The target was the SR1 protein from Bacillota: MEANKKWLSIPMDTRKQLISNVFCSNCLDAVTIEDFIIVDHPSGVLLEGKCKDCGNKVARVVELEE

The starting design was an antibody Fv, numbered sequentially along each chain: VH: QVQLVQSGAEVKKPGSSVKVSCKASGYNFSDDNLHWVRQAPGQGLEWMGIIALAFGEIYYNQRFKGRVTITADESTSTAYMELSSLRSEDTAVYYCARLLFKRPERDYWGQGTLVTVSS VL: DIVMTQTPLSLSVTPGQPASISCRSSQSLVNSNGNSMTHWYLQKPGQSPQLLIYKGSNRLSGVPDRFSGSGSGTDFTLKISRVEAEDVGVYYCMQSVQSPYTFGQGTKLEIK

Computed backbone of the complex, before any changes:
């Protein structure tokens, strides 16, 4: 709930870049995260979901200065 | 004008370690991943690991059982690969490489570093 | 680990004749987007490997159009329609669908 509000406060163009630039340890490359949830994180928010290319679990911390 | 320039050939004894350097120029060092790949004499290519500087991620081929350590110094645009507990079968040419299949024009390999392990 | 098996391991070709190299993987190299994550490298004598074909069939800019890649799933082929002297070296197929990345054993191409 609070994490989702933090996420949506990020401009849409930036959100699109963030979701398309997540590291996948299986593909060994930047991938798009799919089916992700937004979780609270001490530095901002955490995206948790699946790699679009291989389906493995991936995550990205998005740092926010609040 | 992209270059990956590796350190010179080394001769090592079994049980010791080797640290190979790979100095990058002609691109933003932190933007792309660097891989390490080796090739034993007369043999094929074996992937060893990756450092993804933009993400702060490092992954290793588990075949090496923790003997490989990959590091980087962003201030000098230099990556390092250290292989410990050397054996004779570790005799190989070691390459650093940009392996980028979403941006294949950026695929580029260093000149290789021969490491010879002999008693 | 995905095993990549090349055939033949060596071939000798008369200049101007075609060459064909096969690569077979132990499991599918197609990712969730339908892309074949199979690539072909050439290592010329005394040189580092060079990318020729990426994602199954895409020729890297500057690679002659006599080189072509094809295949699907687990079976891939590199073809050279007319072999030239500059084509000598060792050809490797490689997969990047999953960690660890793995290579075929190599195919040495020589001119008769």
């Amino acid at each position: 709930m609070e994490a989702n509000k933090k996420w949506l406060s990020i401009p849409m163009d930036t959100r699109k870049q963030l979701i398309s630039n997540v590291f996948c340890s299986n593909c060994l490359d930047a991938v798009t995260i799919e089916d992700f949830i937004i979780v609270d994180h001490p530095s901002g928010v955490l995206l948790e979901g699946k790699c679009k290319d291989c389906g493995n679990k991936v995550a990205r911390v998005v740092e926010l200065e609040e | 004008q992209v270059q990956l320039v590796q350190s010179g050939a080394e001769v090592k004894k079994p049980g010791s370690s080797v640290k190979v350097s790979c100095k990058a120029s002609g691109y933003n060092f932190s933007d792309d991943n660097l891989h390490w790949v080796r090739q034993a004499p007369g043999q094929g290519l074996e992937w060893m690991g990756i450092i993804a500087l933009a993400f702060g991620e490092i992954y290793y081929n588990q075949r090496f059982k923790g003997r490989v350590t990959i590091t980087a110094d962003e201030s000098t645009s230099t990556a390092y690969m250290e292989l410990s507990s050397l054996r004779s079968e570790d005799t190989a040419v070691y390459y650093c490489a940009r392996l980028l299949f979403k941006r294949p024009e950026r695929d580029y390999w260093g000149q290789g570093t021969l490491v010879t392990v002999s008693s | 680990d995905i095993v990549m098996t090349q055939t033949p391991l060596s071939l000798s070709v008369t200049p101007g004749q075609p060459a064909s190299i096969s690569c077979r993987s132990s499991q599918s190299l197609v990712n969730s987007n339908g892309n074949s994550m199979t690539h072909w490298y050439l290592q010329k004598p005394g040189q580092s490997p060079q990318l020729l074909i990426y994602k199954g069939s895409n020729r890297l800019s500057g690679v002659p159009d006599r080189f072509s890649g094809s295949g699907s799933g687990t079976d891939f082929t590199l073809k050279i329609s007319r072999v030239e002297a500059e084509d000598v070296g060792v050809y490797y197929c490689m997969q990047s669908v999953q960690s660890p990345y793995t290579f075929g054993q190599g195919t040495k191409l020589e001119i008769k």

All structures and binding outcomes described here were computed, and none was measured.

The first trial paired light-chain N33Y/Q98D. N33, in CDR-L1, lay against target K52 and hydrogen-bonded to target D53, while Q98, in CDR-L3, only grazed target N26. Predicted affinity stood below that of the starting design, which remained the parent for further mutations. The variant had no reliable binding pose. A tyrosine may have been too bulky beside that target loop, but the two mutations could not be judged separately.

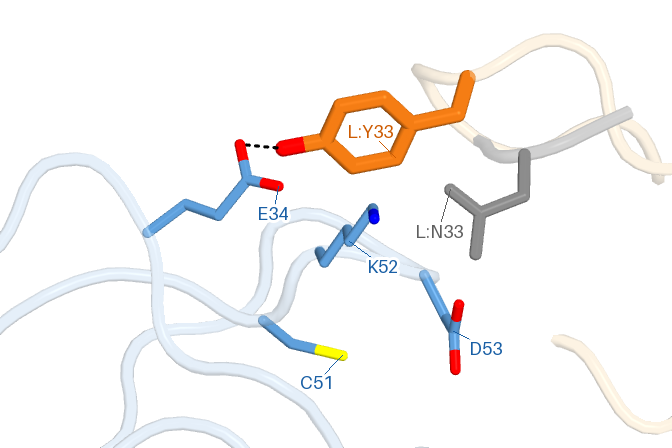
Light-chain N33Y near target E34, C51, K52 and D53, with the old side chain gray, the new one orange and target residues blue. In every panel, a dashed line is a polar contact in that particular model; the text follows the consensus of the predictions, so the two can differ.

Heavy-chain K102V replaced a CDR-H3 lysine that touched target D29, hydrogen-bonded to the backbone of target A30 and formed a salt bridge with target D53. The mutation was a large setback for predicted binding. The complex could not be modelled with confidence, but a short, uncharged valine presumably had no way to reach or satisfy these polar groups.

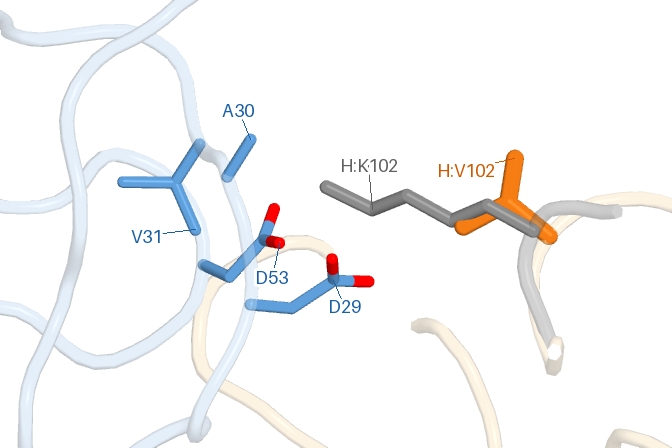
Heavy-chain K102V laid onto the parent's pose, with target D29, A30, V31 and D53.

Light-chain N31S/N33S shortened two CDR-L1 asparagines, N31 at the fringe of target D53 and N33 against both target K52 and D53. Computed affinity declined from the parent's. S31 still brushed D53, and S33 kept a hydrogen bond to it but lost K52. Elsewhere, heavy-chain N33 gained a hydrogen bond to the backbone of target L28, and heavy-chain F55 let go of target V22. The lost packing may have outweighed the added bond.

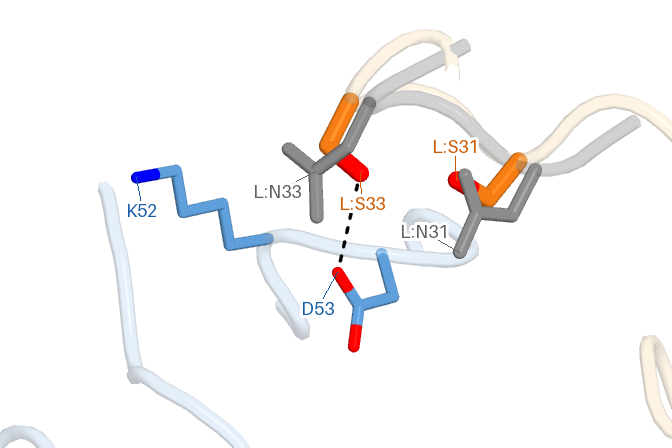
Light-chain N31S/N33S beside target K52 and D53.

Next came heavy-chain A52W/K102R. A52, in CDR-H2, rested on target F23, and K102 reached target D29, A30 and D53. The variant was predicted to bind more loosely than the parent, and its placement was uncertain. Arginine preserved the charge, so the trouble may have been its different hydrogen-bonding geometry, the bulk of tryptophan beside F23, or both.

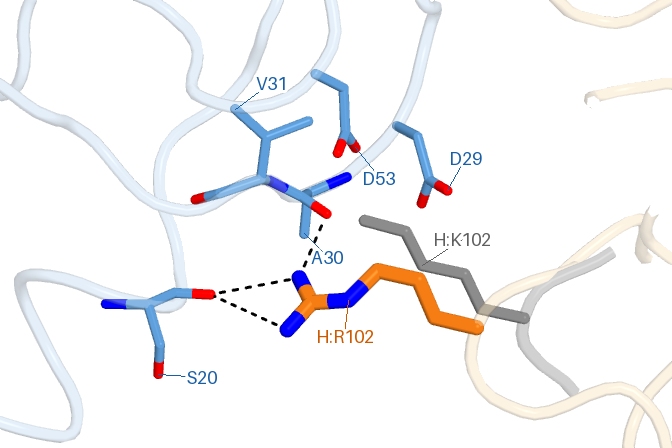
Heavy-chain K102R with target S20, D29, A30, V31 and D53.

Light-chain S96N enlarged a CDR-L3 serine that scarcely reached target C27. Modelled affinity fell below the parent's. No trustworthy pose emerged, and so marginal an original contact did not explain the loss.

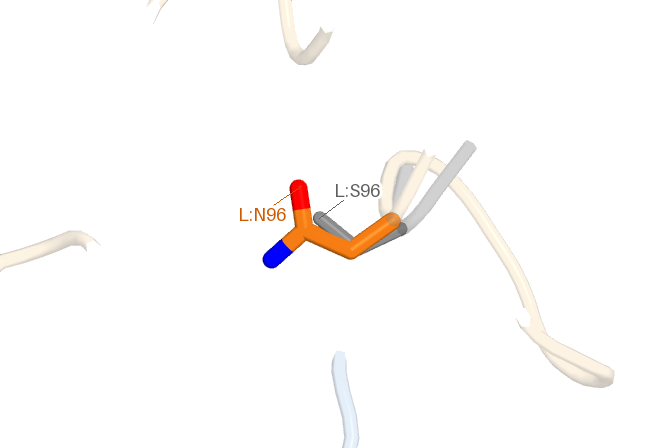
Light-chain S96N, with no target residue close enough to be drawn.

Heavy-chain I50L swapped one isomer for another at a CDR-H2 position in contact with target L28. The exchange set predicted binding back and left the interface poorly defined. Since size and hydrophobicity hardly changed, the likely issue was shape: isoleucine branches nearer the backbone, which may have suited the space beside L28.

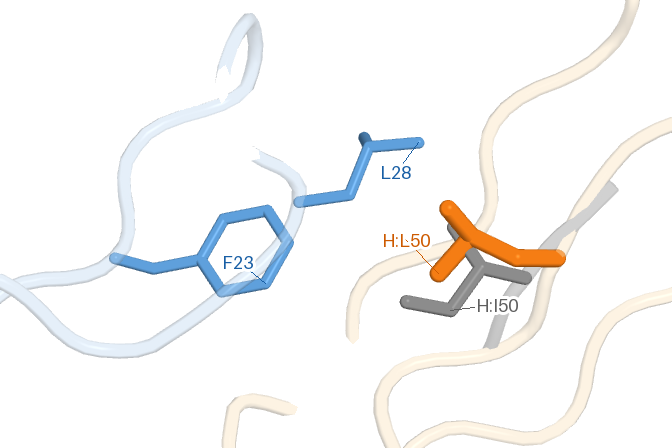
Heavy-chain I50L next to target F23 and L28.

Heavy-chain F55Q removed a CDR-H2 ring that spanned target N21, V22, F23 and A30. The prediction was a decline in affinity from the parent. Of those partners, glutamine retained only F23. Light-chain N31 settled against target D53, while heavy-chain K102 lost its salt bridge to that residue. A flexible, polar side chain probably covered the target's nonpolar strand residues less well than a broad aromatic face.

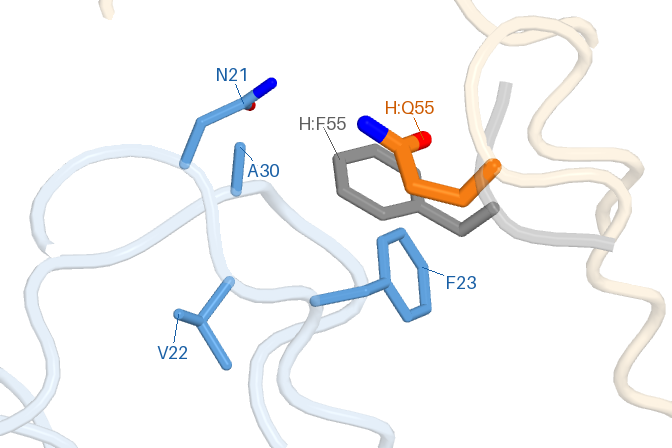
Heavy-chain F55Q with target N21, V22, F23 and A30.

Heavy-chain I50K put a charge where isoleucine had met target L28. This binder was expected to be far looser than the parent. It had no dependable pose, but burying an ammonium group against a leucine would cost hydration and offer no polar partner in return.

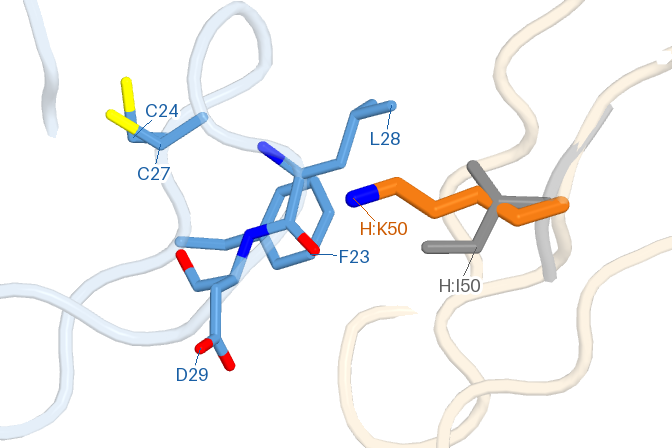
Heavy-chain I50K laid onto the parent's pose, with target F23, C24, C27, L28 and D29.

Light-chain N33F changed only the asparagine that contacted target K52 and D53. Predicted affinity came out below the parent's, with no convincing arrangement of the complex. Together with the earlier variant carrying tyrosine there, this suggested that a large ring fitted poorly between CDR-L1 and the charged target loop.

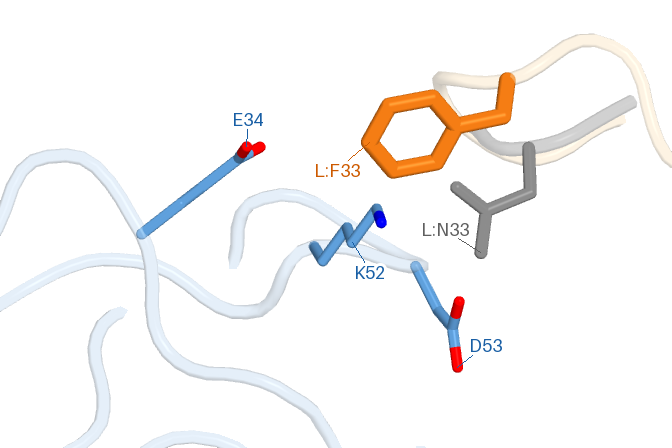
Light-chain N33F near target E34, K52 and D53.

Heavy-chain A52D introduced an acid in place of the methyl group lying on target F23. Modelled binding suffered a severe setback. The new contacts could not be assigned, but a carboxylate would be a poor match for a phenyl face, and nearby target D29 may have repelled it as well.

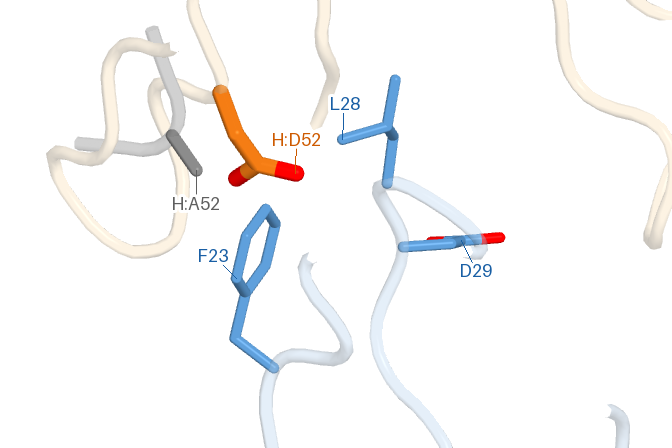
Heavy-chain A52D with target F23, L28 and D29.

Heavy-chain I50L then returned alongside light-chain V97Y. I50 sat against target L28, whereas V97, in CDR-L3, only skimmed target N26 and C27. Computed affinity dropped relative to the parent, and the pose was unreliable. I50L had been unfavorable alone, so the tyrosine evidently failed to rescue it, though its own effect remained unclear.

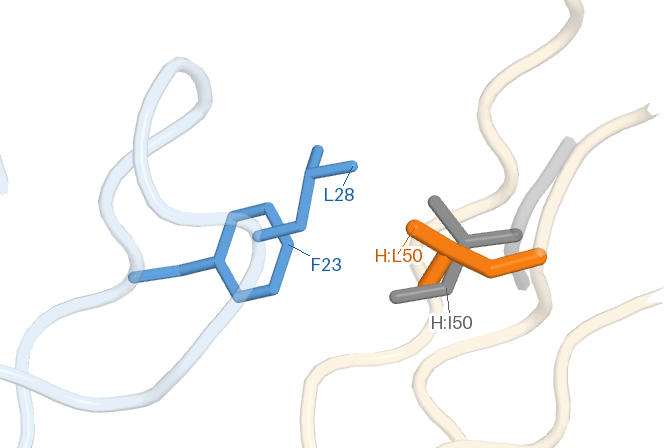
Heavy-chain I50L beside target F23 and L28.

Heavy-chain A52F/F55L added a ring at one CDR-H2 position and removed one from another. Both original residues touched target F23, and F55 also covered target N21, V22 and A30. The variant was predicted to bind much more weakly than the parent and could not be placed with confidence. Crowding at position 52 and reduced coverage at 55 were both plausible causes. The starting design was still the parent.

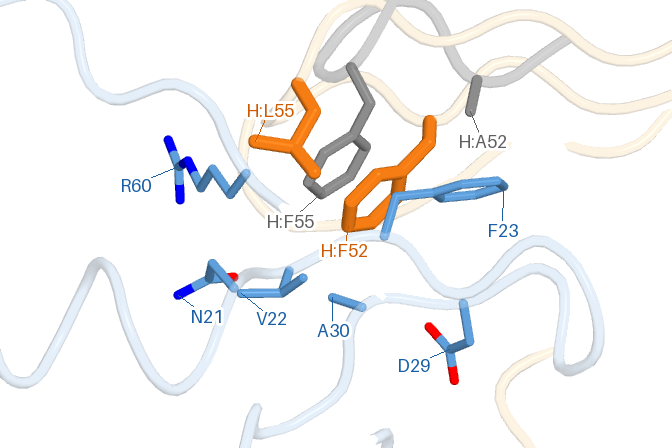
Heavy-chain A52F/F55L with target N21, V22, F23, D29, A30 and R60.

Heavy-chain Y59I replaced a CDR-H2 tyrosine that leaned on target F23 and S25. Predicted affinity rose above the parent's, and the mutation was carried forward. Isoleucine kept both contacts and also reached target L28, joining heavy-chain W47 and I50 and light-chain S99 and Y101 around that leucine. Its compact, branched shape probably filled out the hydrophobic enclosure better than a flat ring had.

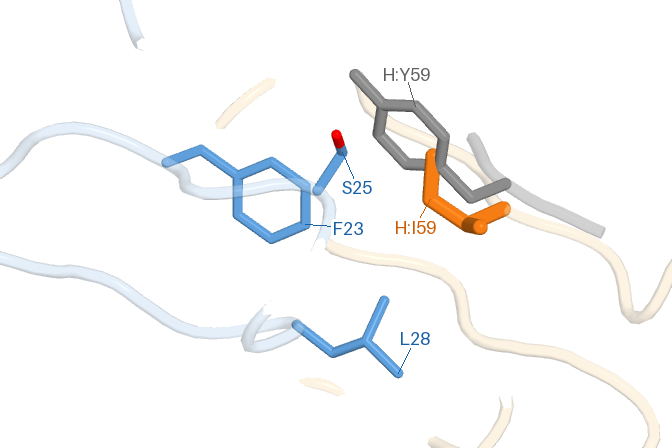
Heavy-chain Y59I with target F23, S25 and L28.

Light-chain N33P/Q98A was made on that new parent, replacing the asparagine that touched target K52 and hydrogen-bonded to target D53, and the glutamine at the edge of target N26. The pair improved predicted binding, and both mutations were kept. P33 rested against D53 without the hydrogen bond, while A98 remained only marginally in contact with N26. Proline may have stiffened CDR-L1 in a shape suited to the target loop, as serine and the aromatics would not, but neither mutation was tested alone.

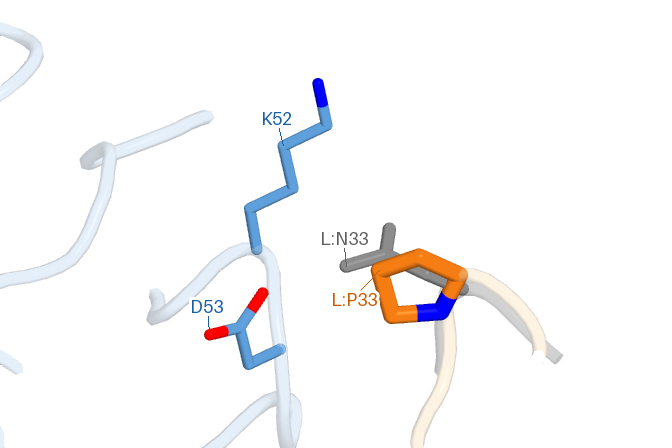
Light-chain N33P beside target K52 and D53.

Light-chain A98I enlarged the newly installed alanine, which hardly met target N26. Computed affinity declined steeply, so the parent kept its alanine. Isoleucine made fuller contact with N26, but light-chain S99 lost a hydrogen bond from its backbone to that same residue. Heavy-chain K102 regained its salt bridge with target D53, which had lapsed in the parent, yet this did not compensate. The added bulk probably disturbed the close fit between the CDR-L3 main chain and N26.

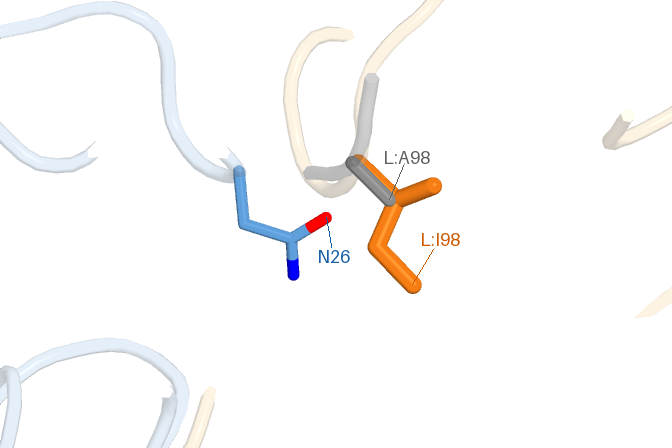
Light-chain A98I next to target N26.

Light-chain S32N altered a CDR-L1 serine that lay against target D53 and bonded to its backbone through both main chain and side chain. The variant was predicted to bind more tightly than the parent and took its place. Asparagine gave up the side-chain hydrogen bond, preserved the one between backbones, and extended its packing from D53 to target C54. Broader coverage of this loop was apparently worth more than the hydroxyl's bond.

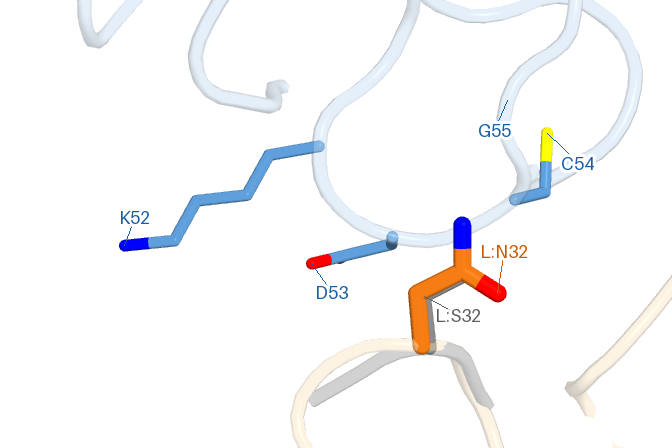
Light-chain S32N with target K52, D53, C54 and G55.

Another trial combined heavy-chain I59L with light-chain N31I. I59 contacted target F23, S25 and L28, and N31 lay just within reach of target D53. Predicted affinity stood far below the parent's, and neither mutation was kept. Without a credible pose, the cause stayed open. Leucine may have fitted poorly near L28, as it seemed to at heavy-chain position 50, or isoleucine may have been unwelcome beside the charged D53.

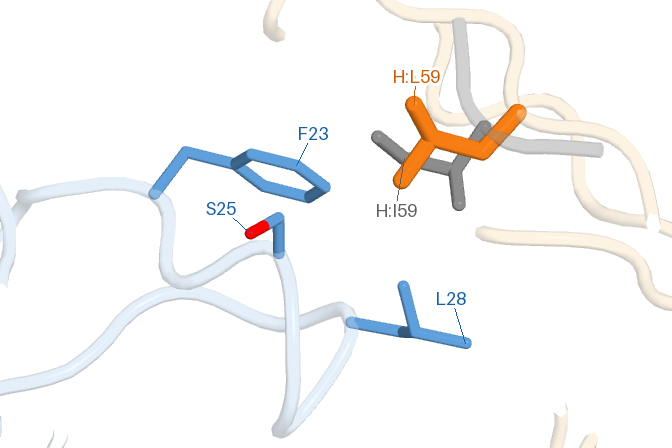
Heavy-chain I59L with target F23, S25 and L28.

The best design overall carried heavy-chain Y59I and light-chain S32N/N33P/Q98A, had a confidently modelled interface, and was predicted to bind far better than the start: VH: QVQLVQSGAEVKKPGSSVKVSCKASGYNFSDDNLHWVRQAPGQGLEWMGIIALAFGEIIYNQRFKGRVTITADESTSTAYMELSSLRSEDTAVYYCARLLFKRPERDYWGQGTLVTVSS VL: DIVMTQTPLSLSVTPGQPASISCRSSQSLVNNPGNSMTHWYLQKPGQSPQLLIYKGSNRLSGVPDRFSGSGSGTDFTLKISRVEAEDVGVYYCMQSVASPYTFGQGTKLEIK

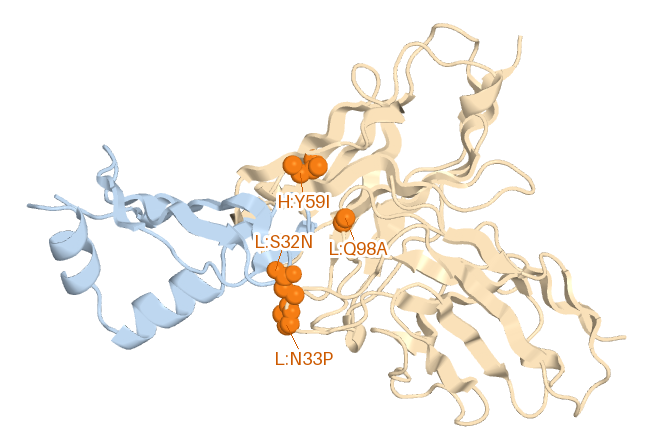
The whole final complex, with the target pale blue, the binder pale orange and the side chains that differ from the start as orange spheres.

Against SR1, the predictions favored a closely fitted hydrophobic surface over the target's strand residues F23 and L28. On the heavy chain, that meant isoleucines at 50 and 59, a small alanine at 52 and a broad phenylalanine at 55. Heavy-chain W47 and light-chain Y101 also touched L28, and heavy-chain E57 touched F23, although these were never varied. Lysine was preferred at heavy-chain 102, perhaps for its reach to the backbone of target A30, since that hydrogen bond persisted in the best design while the salt bridge did not.

The light chain held the target's loops largely through their backbone, with N32 bonding to target D53, S99 to target N26 and Y101 to target C27. Here the predictions favored asparagine at light-chain 32, and proline at 33 together with alanine at 98. They disfavored aromatics at light-chain 33, asparagine at 96 and isoleucine at 98. On the heavy chain, they argued against even a leucine at 50, and most strongly against valine at 102, lysine at 50 or aspartate at 52, the last two placing a charge against the target's hydrophobic patch.